The starting design is a nanobody (VHH) modelled against an addiction module protein from Bacteroidota, where it lies across helical segments and a loop.

Target sequence: MGKLQDRKTELVERIQKVRSKKILDAVEQALSGEVEPELTDEEYAEMLEIRRRYDKGEAKGSTWPEVKKRLLRDLRS

Starting nanobody: QVQLVESGGGLVQAGGSLRLSCAASRSISSNTLMGWYRQAPGKQRELVADILSSGITYYADSVKGRFTIARDNAKNTAYLQMNSLKPEDTAVYYCNADDLRSVTAPLWGQGTQVTVSS

Predicted complex (target, then binder):
Amino acid sequence: MGKLQDRKTELVERIQKVRSKKILDAVEQALSGEVEPELTDEEYAEMLEIRRRYDKGEAKGSTWPEVKKRLLRDLRS
Amino acid sequence: QVQLVESGGGLVQAGGSLRLSCAASRSISSNTLMGWYRQAPGKQRELVADILSSGITYYADSVKGRFTIARDNAKNTAYLQMNSLKPEDTAVYYCNADDLRSVTAPLWGQGTQVTVSS
């Protein structure tokens, strides 16, 4: 167990004691950038193009969440 | 759990205006696409407009020039300004938020009725 894990444990305990919605919102915002990096413009364009077919009812087979999962996996590989 | 709350619907005469709001109950990621869909009785739900956190927008051809989507990232809120309303705009309008980085399904509001009388 390293110092990073100890720090994580303390932060989790502190978060449980937070009563302010504003503070919790700020924590969520900070974590979103750290855990899930922002998509590039090209990645957004690809995701939107495919999403549009589901919006129009033109897509067949997989559901949008299934396709989104595959696209996200491809970005990581 | 994030919830989406729509407001601003109602009854308006043709040619009138309404402004819809959709507030997320908690902070949403910069990868979240926020948008508006509408569904008239007996018809399929259709995309009206959506907007990225960067401000890039999309509009259905049927609403271009009449509707404007905007977003306040600090308030986690999207707005749809609907001008020059027509009876064919009558529908239930649904807010949608889709975190494009998350495998979870898009979130939907409960809908707000917009009725445009002639």
């Amino acid at each position: 167990m390293g110092k990073l894990q100890d720090r994580k444990t303390e932060l989790v305990e502190r978060i449980q004691k937070v009563r302010s919605k504003k503070i919790l919102d700020a924590v969520e915002q900070a974590l979103s950038g750290e855990v899930e990096p922002e998509l590039t413009d090209e990645e957004y364009a690809e995701m939107l193009e495919i999403r549009r077919r589901y919006d129009k009812g033109e897509a067949k087979g997989s559901t949008w969440p299934e396709v989104k999962k595959r696209l996200l996996r491809d970005l990581r590989s | 759990q994030v919830q989406l709350v729509e407001s601003g619907g109602g009854l308006v005469q043709a040619g009138g205006s309404l402004r819809l709001s959709c507030a997320a109950s908690r902070s949403i990621s910069s990868n979240t696409l926020m948008g508006w869909y509408r569904q008239a009785p007996g018809k399929q739900r259709e995309l009206v407009a959506d907007i990225l956190s960067s401000g890039i927008t999309y509009y259905a051809d049927s609403v271009k020039g009449r509707f404007t989507i905007a977003r306040d990232n600090a308030k986690n809120t999207a707005y749809l300004q609907m001008n020059s309303l027509k009876p064919e705009d009558t529908a239930v309008y649904y807010c949608n938020a889709d975190d494009l980085r998350s495998v979870t399904a898009p979130l939907w509001g409960q809908g707000t009725q917009v009725t445009v009388s002639s």

Residues are numbered sequentially along each chain, not by an antibody scheme. All structures and effects described here are computed, and real binding may differ.

CDR3 supplies much of the interface. Its D98 forms salt bridges with target R51 and K68 and a hydrogen bond with W64, while its backbone also engages K68. Binder L100 rests against target Y44 and M47. In CDR2, D50 and Y58 meet target R52, and framework Y37 hydrogen-bonds to target R51 and D55. CDR1 reaches target E28, Q29, L39 and Y44.

## Mutant 1: L33P and L100N

Together, L33P and L100N are predicted to diminish binding. Binder L33 originally touches target L48, beside the Y44 and M47 covered by binder L100. The mutant cannot be placed reliably, but asparagine may suit this greasy patch poorly, and proline may distort CDR1.

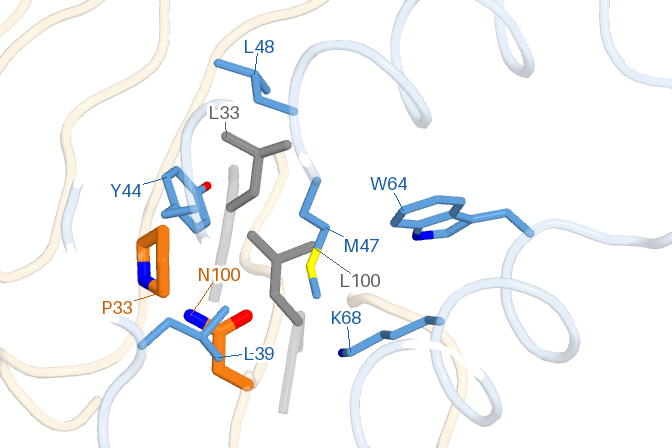
Binder edits L100N and L33P, old side chains in gray and new in orange, with target residues including Y44, M47 and L48 in blue. Dashes in these pictures mark polar contacts in a single prediction; the description keeps to bonds found in a majority of the models.

## Mutant 2: I28T and S102P

Pairing I28T with S102P is predicted to diminish binding. Binder I28 only grazes target Q29, whereas the backbone of binder S102 hydrogen-bonds to target K68. Proline could bend that backbone away, although no dependable pose is available to check this.

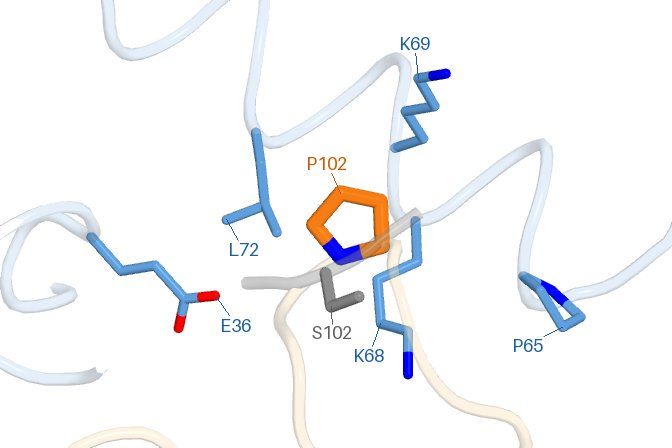
Binder S102P with target E36, K68, K69 and L72.

## Mutant 3: D50Y and P106W

The edits D50Y and P106W are predicted to diminish binding. They remove the acid paired with target R52 and the proline lying against target W64. The new arrangement is uncertain, and either lost charge or added bulk could be responsible.

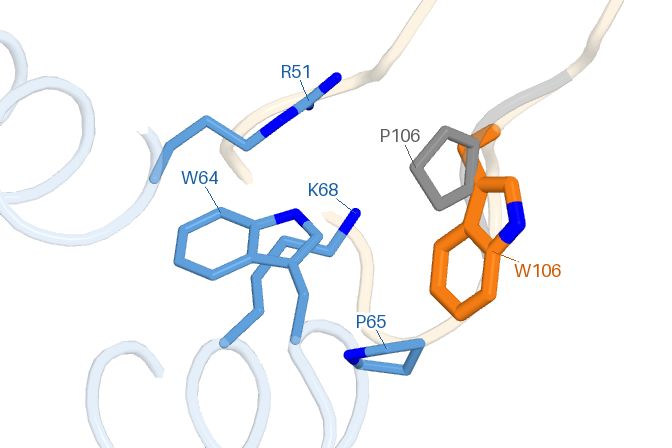
Binder P106W laid onto the earlier pose, near target W64, P65 and K68.

## Mutant 4: Y58E

Y58E is predicted to leave binding about the same. Glutamate might replace the tyrosine's packing against target R52 with charge attraction, but the mutant's placement is too uncertain to tell. The edit is not kept.

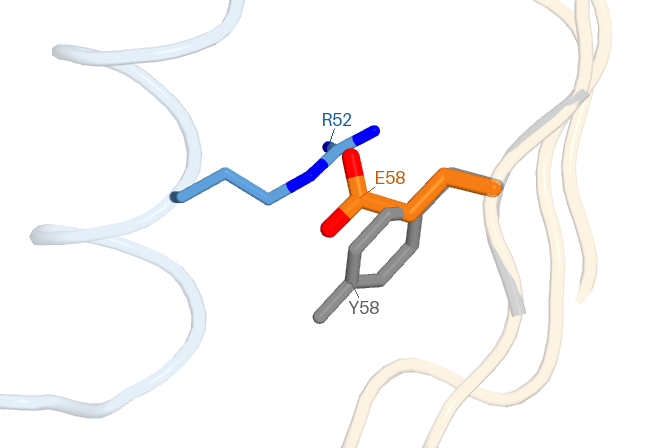
Binder Y58E laid onto the earlier pose, beside target R52.

## Mutant 5: S30N and S53N

With S30N and S53N, predicted binding is essentially unchanged. Binder position 30 skims the target near E38 and Y44 with either side chain, and position 53 makes no lasting contact, which probably explains the tolerance. The starting nanobody remains the best design so far.

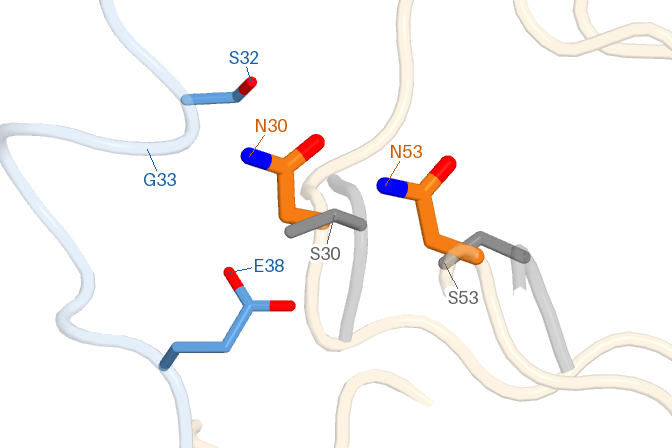
Binder S30N and S53N with target S32, G33 and E38.

## Mutant 6: R101N

R101N, in CDR3, is predicted to boost binding. The arginine simply leans on target L39. Asparagine keeps that contact and hydrogen-bonds to the backbone of target P37, while both its side chain and its backbone bond to target R76. Binder L47 and L52 lose some packing, but the short amide's fit against the target loop appears to outweigh this. R101N is carried forward.

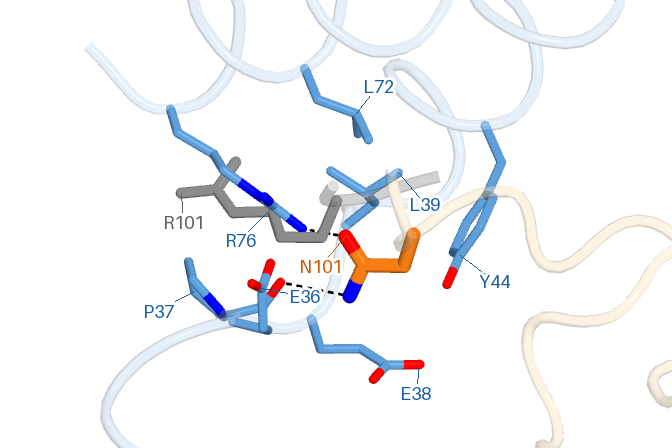
Binder R101N with target P37, L39 and R76.

## Mutant 7: L52E and V103P

Adding L52E and V103P is predicted to boost binding greatly. In CDR2, L52 hardly reaches target L48, whereas E52 lies against target Y44. In CDR3, V103 now touches only target K69, and proline extends the contact to E36 and L72, perhaps also stiffening the loop. Elsewhere, binder N31 switches its hydrogen bond from target Y44 to E38, and binder L33 shifts from target L48 to R51. Neither edit can be credited alone, and both join the best design so far.

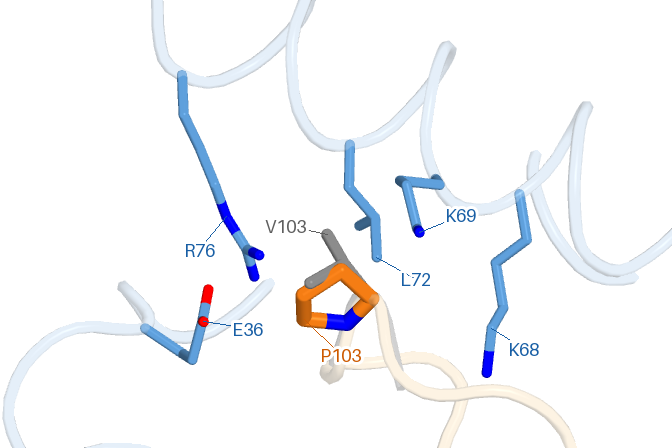
Binder V103P with target E36, K69 and L72, the old binder laid onto the new pose.

## Mutant 8: N31G and N101R

N31G combined with the reversion N101R is predicted to diminish binding. Glycine trades the hydrogen bond to target E38 for one from its backbone to target Y44. Arginine rests on target L39 and Y44 but gives up the bonds to R76 and the backbone of P37 and L39. Binder P103 also leaves target E36. The lost polar contacts are a plausible cause.

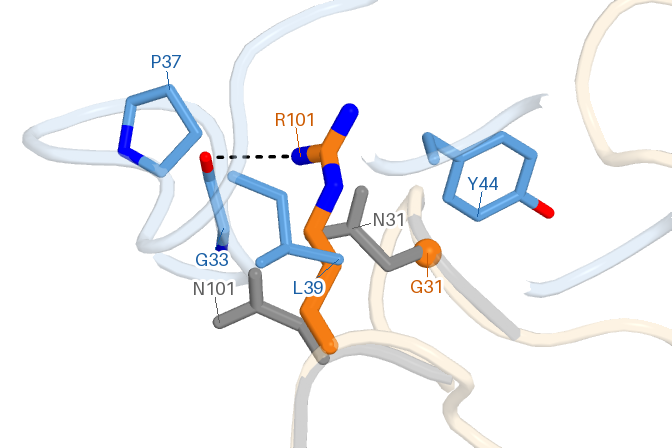
Binder N101R and N31G with target P37, L39 and Y44, the old binder laid onto the new pose.

## Mutant 9: L33I and L100I

The swaps L33I and L100I are predicted to boost binding. Binder I100 adds target M47 to the Y44 and L48 that leucine covers in the best design so far. Binder I33 only brushes the target, where leucine sat against R51. Binder E52 gains packing with target L48, and the backbone of binder N31 bonds to target Y44. A closer fit to the hydrophobic patch may explain the gain, though the edits are not tested separately. Both are kept.

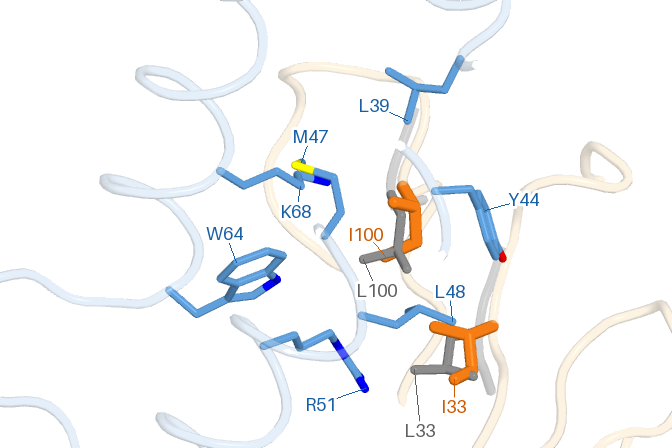
Binder L100I and L33I with target Y44, M47, L48 and R51.

## Mutant 10: Y58V and D99E

Y58V with D99E is predicted to diminish binding sharply. Beforehand, binder Y58 lies against target R52 and the backbone of binder D99 bonds to target K68. No reliable pose emerges afterwards. Valine may be too short to reach the arginine, and glutamate may disturb CDR3.

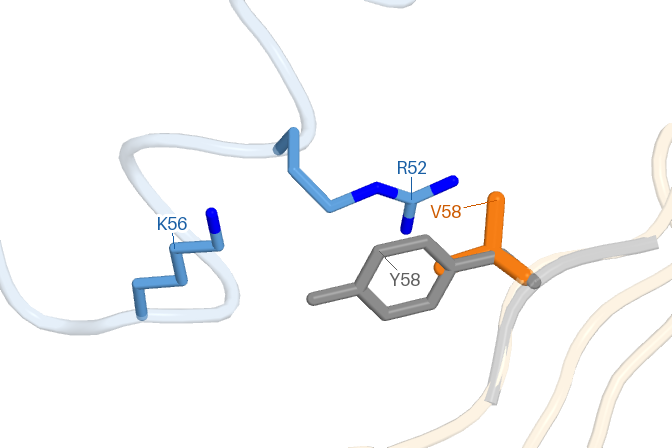
Binder Y58V laid onto the earlier pose, near target R52 and K56.

## Mutant 11: Y58V and P106D

When Y58V accompanies P106D, the pair is predicted to diminish binding greatly. It removes the rings resting on target R52 and P65, and the complex becomes uncertain. The recurrence of Y58V casts suspicion on it without isolating its effect.

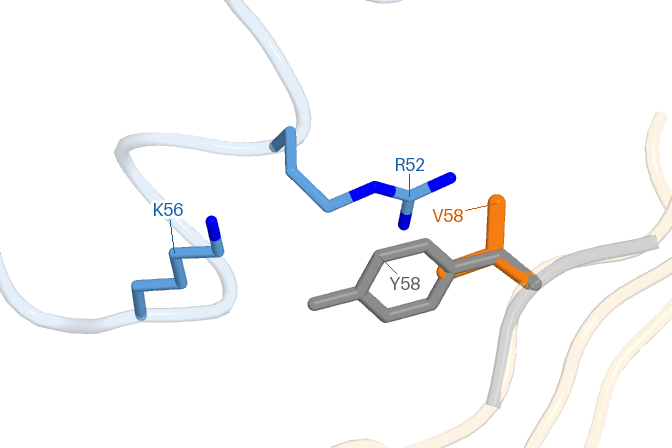
Target R52 and K56 beside binder Y58V, overlaid on the earlier pose.

## Mutant 12: D50T and D98Q

D50T and D98Q together are predicted to diminish binding severely. In the best design so far, binder D50 forms salt bridges with target R51 and R52, and binder D98 with target R51 and K68. The mutant has no trustworthy placement. Neutralizing both acids probably costs far more than is gained by easing repulsion between binder D50 and target D55.

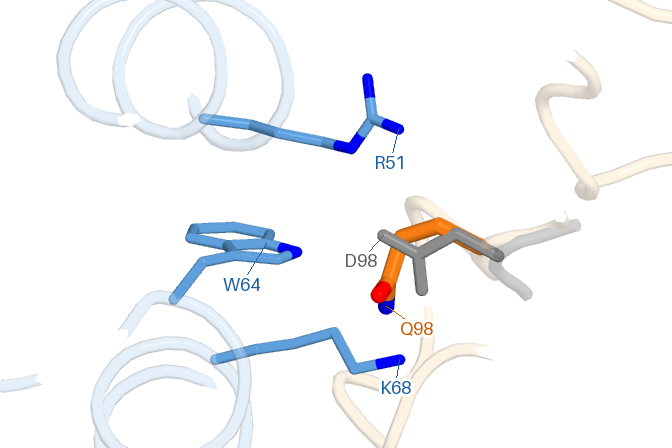
Binder D98Q laid onto the earlier pose, among target R51, W64 and K68.

## Mutant 13: Y58G and P106A

Introducing Y58G and P106A is predicted to diminish binding greatly. Both edits shrink side chains that touch the target, at R52 and P65 respectively, and both free the backbone. Lost packing and added flexibility are reasonable explanations, but the new geometry is unresolved.

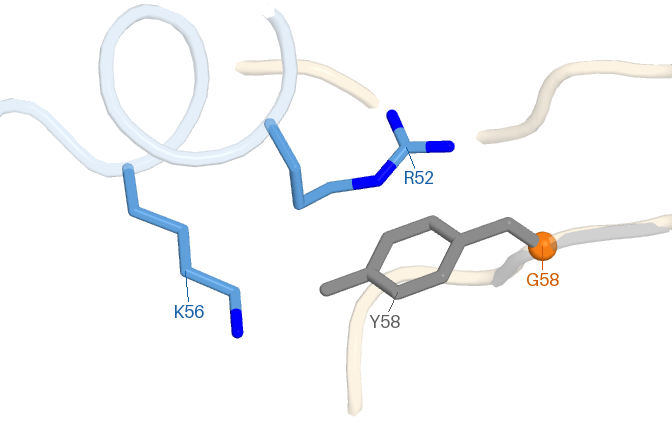
Binder Y58G laid onto the earlier pose, near target R52 and K56.

## Mutant 14: N101L and S102G

The adjacent edits N101L and S102G are predicted to diminish binding strongly. Leucine is close to asparagine in size but cannot make its side-chain hydrogen bonds to the target loop and R76. Glycine lacks the hydroxyl that bonds to target S32. These losses are likely causes, though the mutant cannot be positioned with confidence.

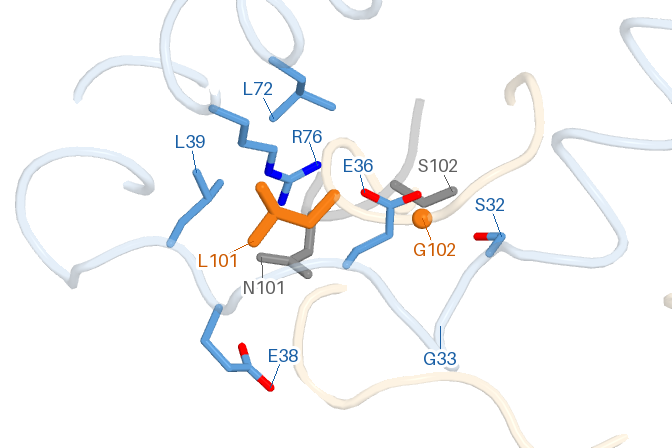
Binder N101L and S102G laid onto the earlier pose, with target S32, L39 and R76.

## Mutant 15: D99E

On its own, D99E is predicted to diminish binding. Its backbone bond to target K68 survives. However, binder N31 loses its hydrogen bonds to target E38 and Y44, and binder N101 loses its bond to target P37 while gaining packing on L39. The charge is unchanged, so the extra length seems to unsettle other contacts. The drop is smaller than in mutant 10, suggesting that Y58V adds a cost there.

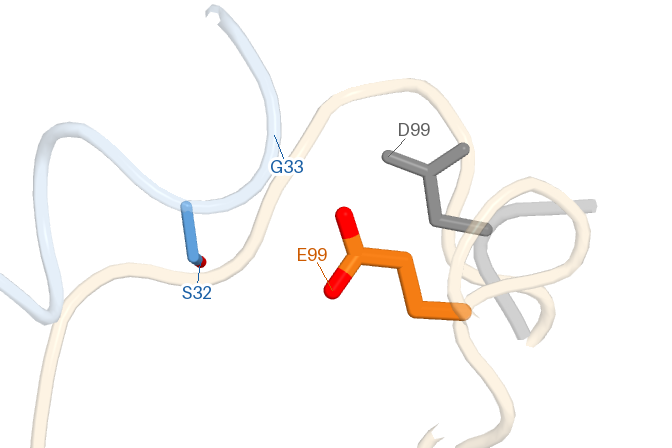
Binder D99E near target S32 and G33.

## Mutant 16: D98S

The single edit D98S is predicted to diminish binding greatly. Aspartate links target R51, W64 and K68, and the small, neutral serine cannot reproduce its salt bridges. No convincing pose remains. This isolates position 98 as important, most likely through its charge.

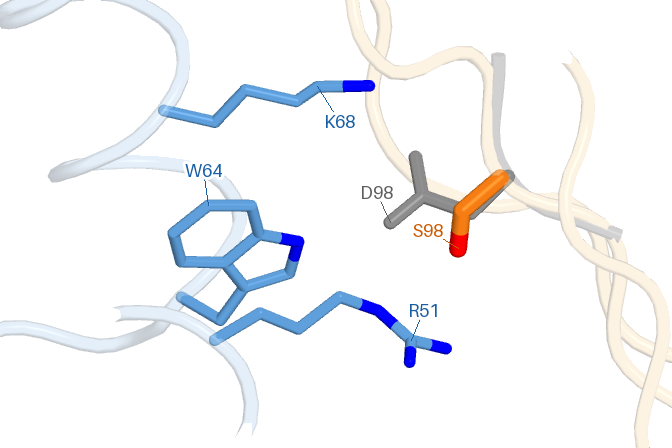
Binder D98S laid onto the earlier pose, among target R51, W64 and K68.

## Mutant 17: S102W and P106N

S102W plus P106N is predicted to diminish binding sharply. Tryptophan presses against target S32 and E36 but forfeits serine's hydrogen bond to S32, and asparagine scarcely reaches target P65, where proline sat. Binder T104 loses its contact with target Q29, and its backbone bond to target K68 passes to binder A105. Together, these changes suggest that CDR3 is pushed out of register.

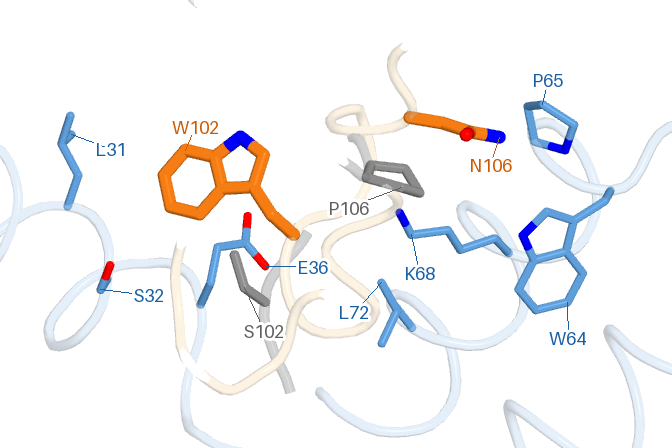
Binder S102W and P106N with target S32, E36, P65 and K68.

## Mutant 18: N101R and P103D

Combining N101R with P103D is predicted to diminish binding greatly. Arginine gains a salt bridge with target E38 but loses asparagine's side-chain hydrogen bonds. Aspartate retains only target K69 from proline's contacts and may be repelled by target E36. Binder N31 also loses its hydrogen bonds. Even with a further salt bridge, from binder R26 to target E28, the new charge pairs apparently fail to compensate.

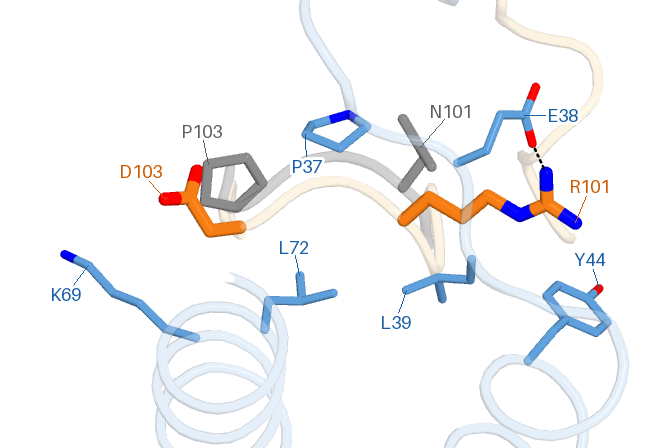
Binder N101R and P103D with target E38, L39, K69 and L72, the old binder laid onto the new pose.

## Mutant 19: Y58D and T104Y

Y58D and T104Y are jointly predicted to diminish binding severely. The first removes the ring beside target R52. The second adds bulk where threonine touches target Q29 and bonds through its backbone to target K68. The resulting pose is doubtful, so the contacts cannot assign the loss to either.

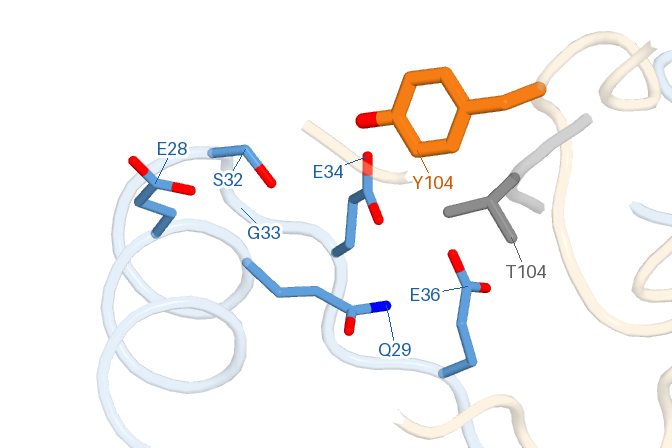
Binder T104Y with target E28, Q29, S32 and E36.

## What the predictions favor

The best design overall is mutant 9, which carries L33I, L52E, L100I, R101N and V103P. Its interface is modelled with confidence, and its edits together are predicted to boost binding greatly over the start.

Final nanobody: QVQLVESGGGLVQAGGSLRLSCAASRSISSNTIMGWYRQAPGKQRELVADIESSGITYYADSVKGRFTIARDNAKNTAYLQMNSLKPEDTAVYYCNADDINSPTAPLWGQGTQVTVSS

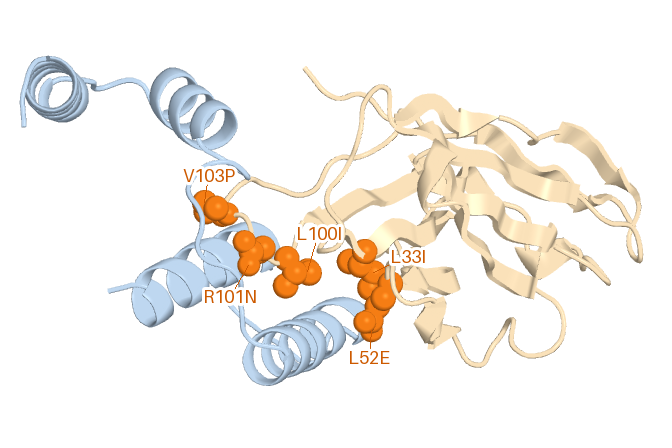
The final complex, with the target in pale blue, the binder in pale orange and side chains that differ from the start as orange spheres.

The predictions favor acids facing the target's basic R51, R52 and K68. Binder D98 has the clearest support, with D50 alongside and Y37 and N96 adding hydrogen bonds to target R51. The target's Y44, M47 and L48 suit a branched hydrophobic residue at binder position 100, with isoleucine favored when position 33 is also isoleucine.

Along the target loop, the preference is for compact binder residues: an amide at 101, a hydroxyl at 102 and proline at 103, the last tested together with E52. The CDR3 backbone at 99, 102 and 104 holds target K68, while the rings of binder Y58 and P106 cover target R52 and P65. Binder positions 30 and 53 tolerate asparagine.

The predictions disfavor neutralizing binder D98 or lengthening D99. Paired edits also argue against replacing N101, S102 or P106, enlarging T104, or putting a short side chain at 58, although glutamate there is about neutral in the starting design.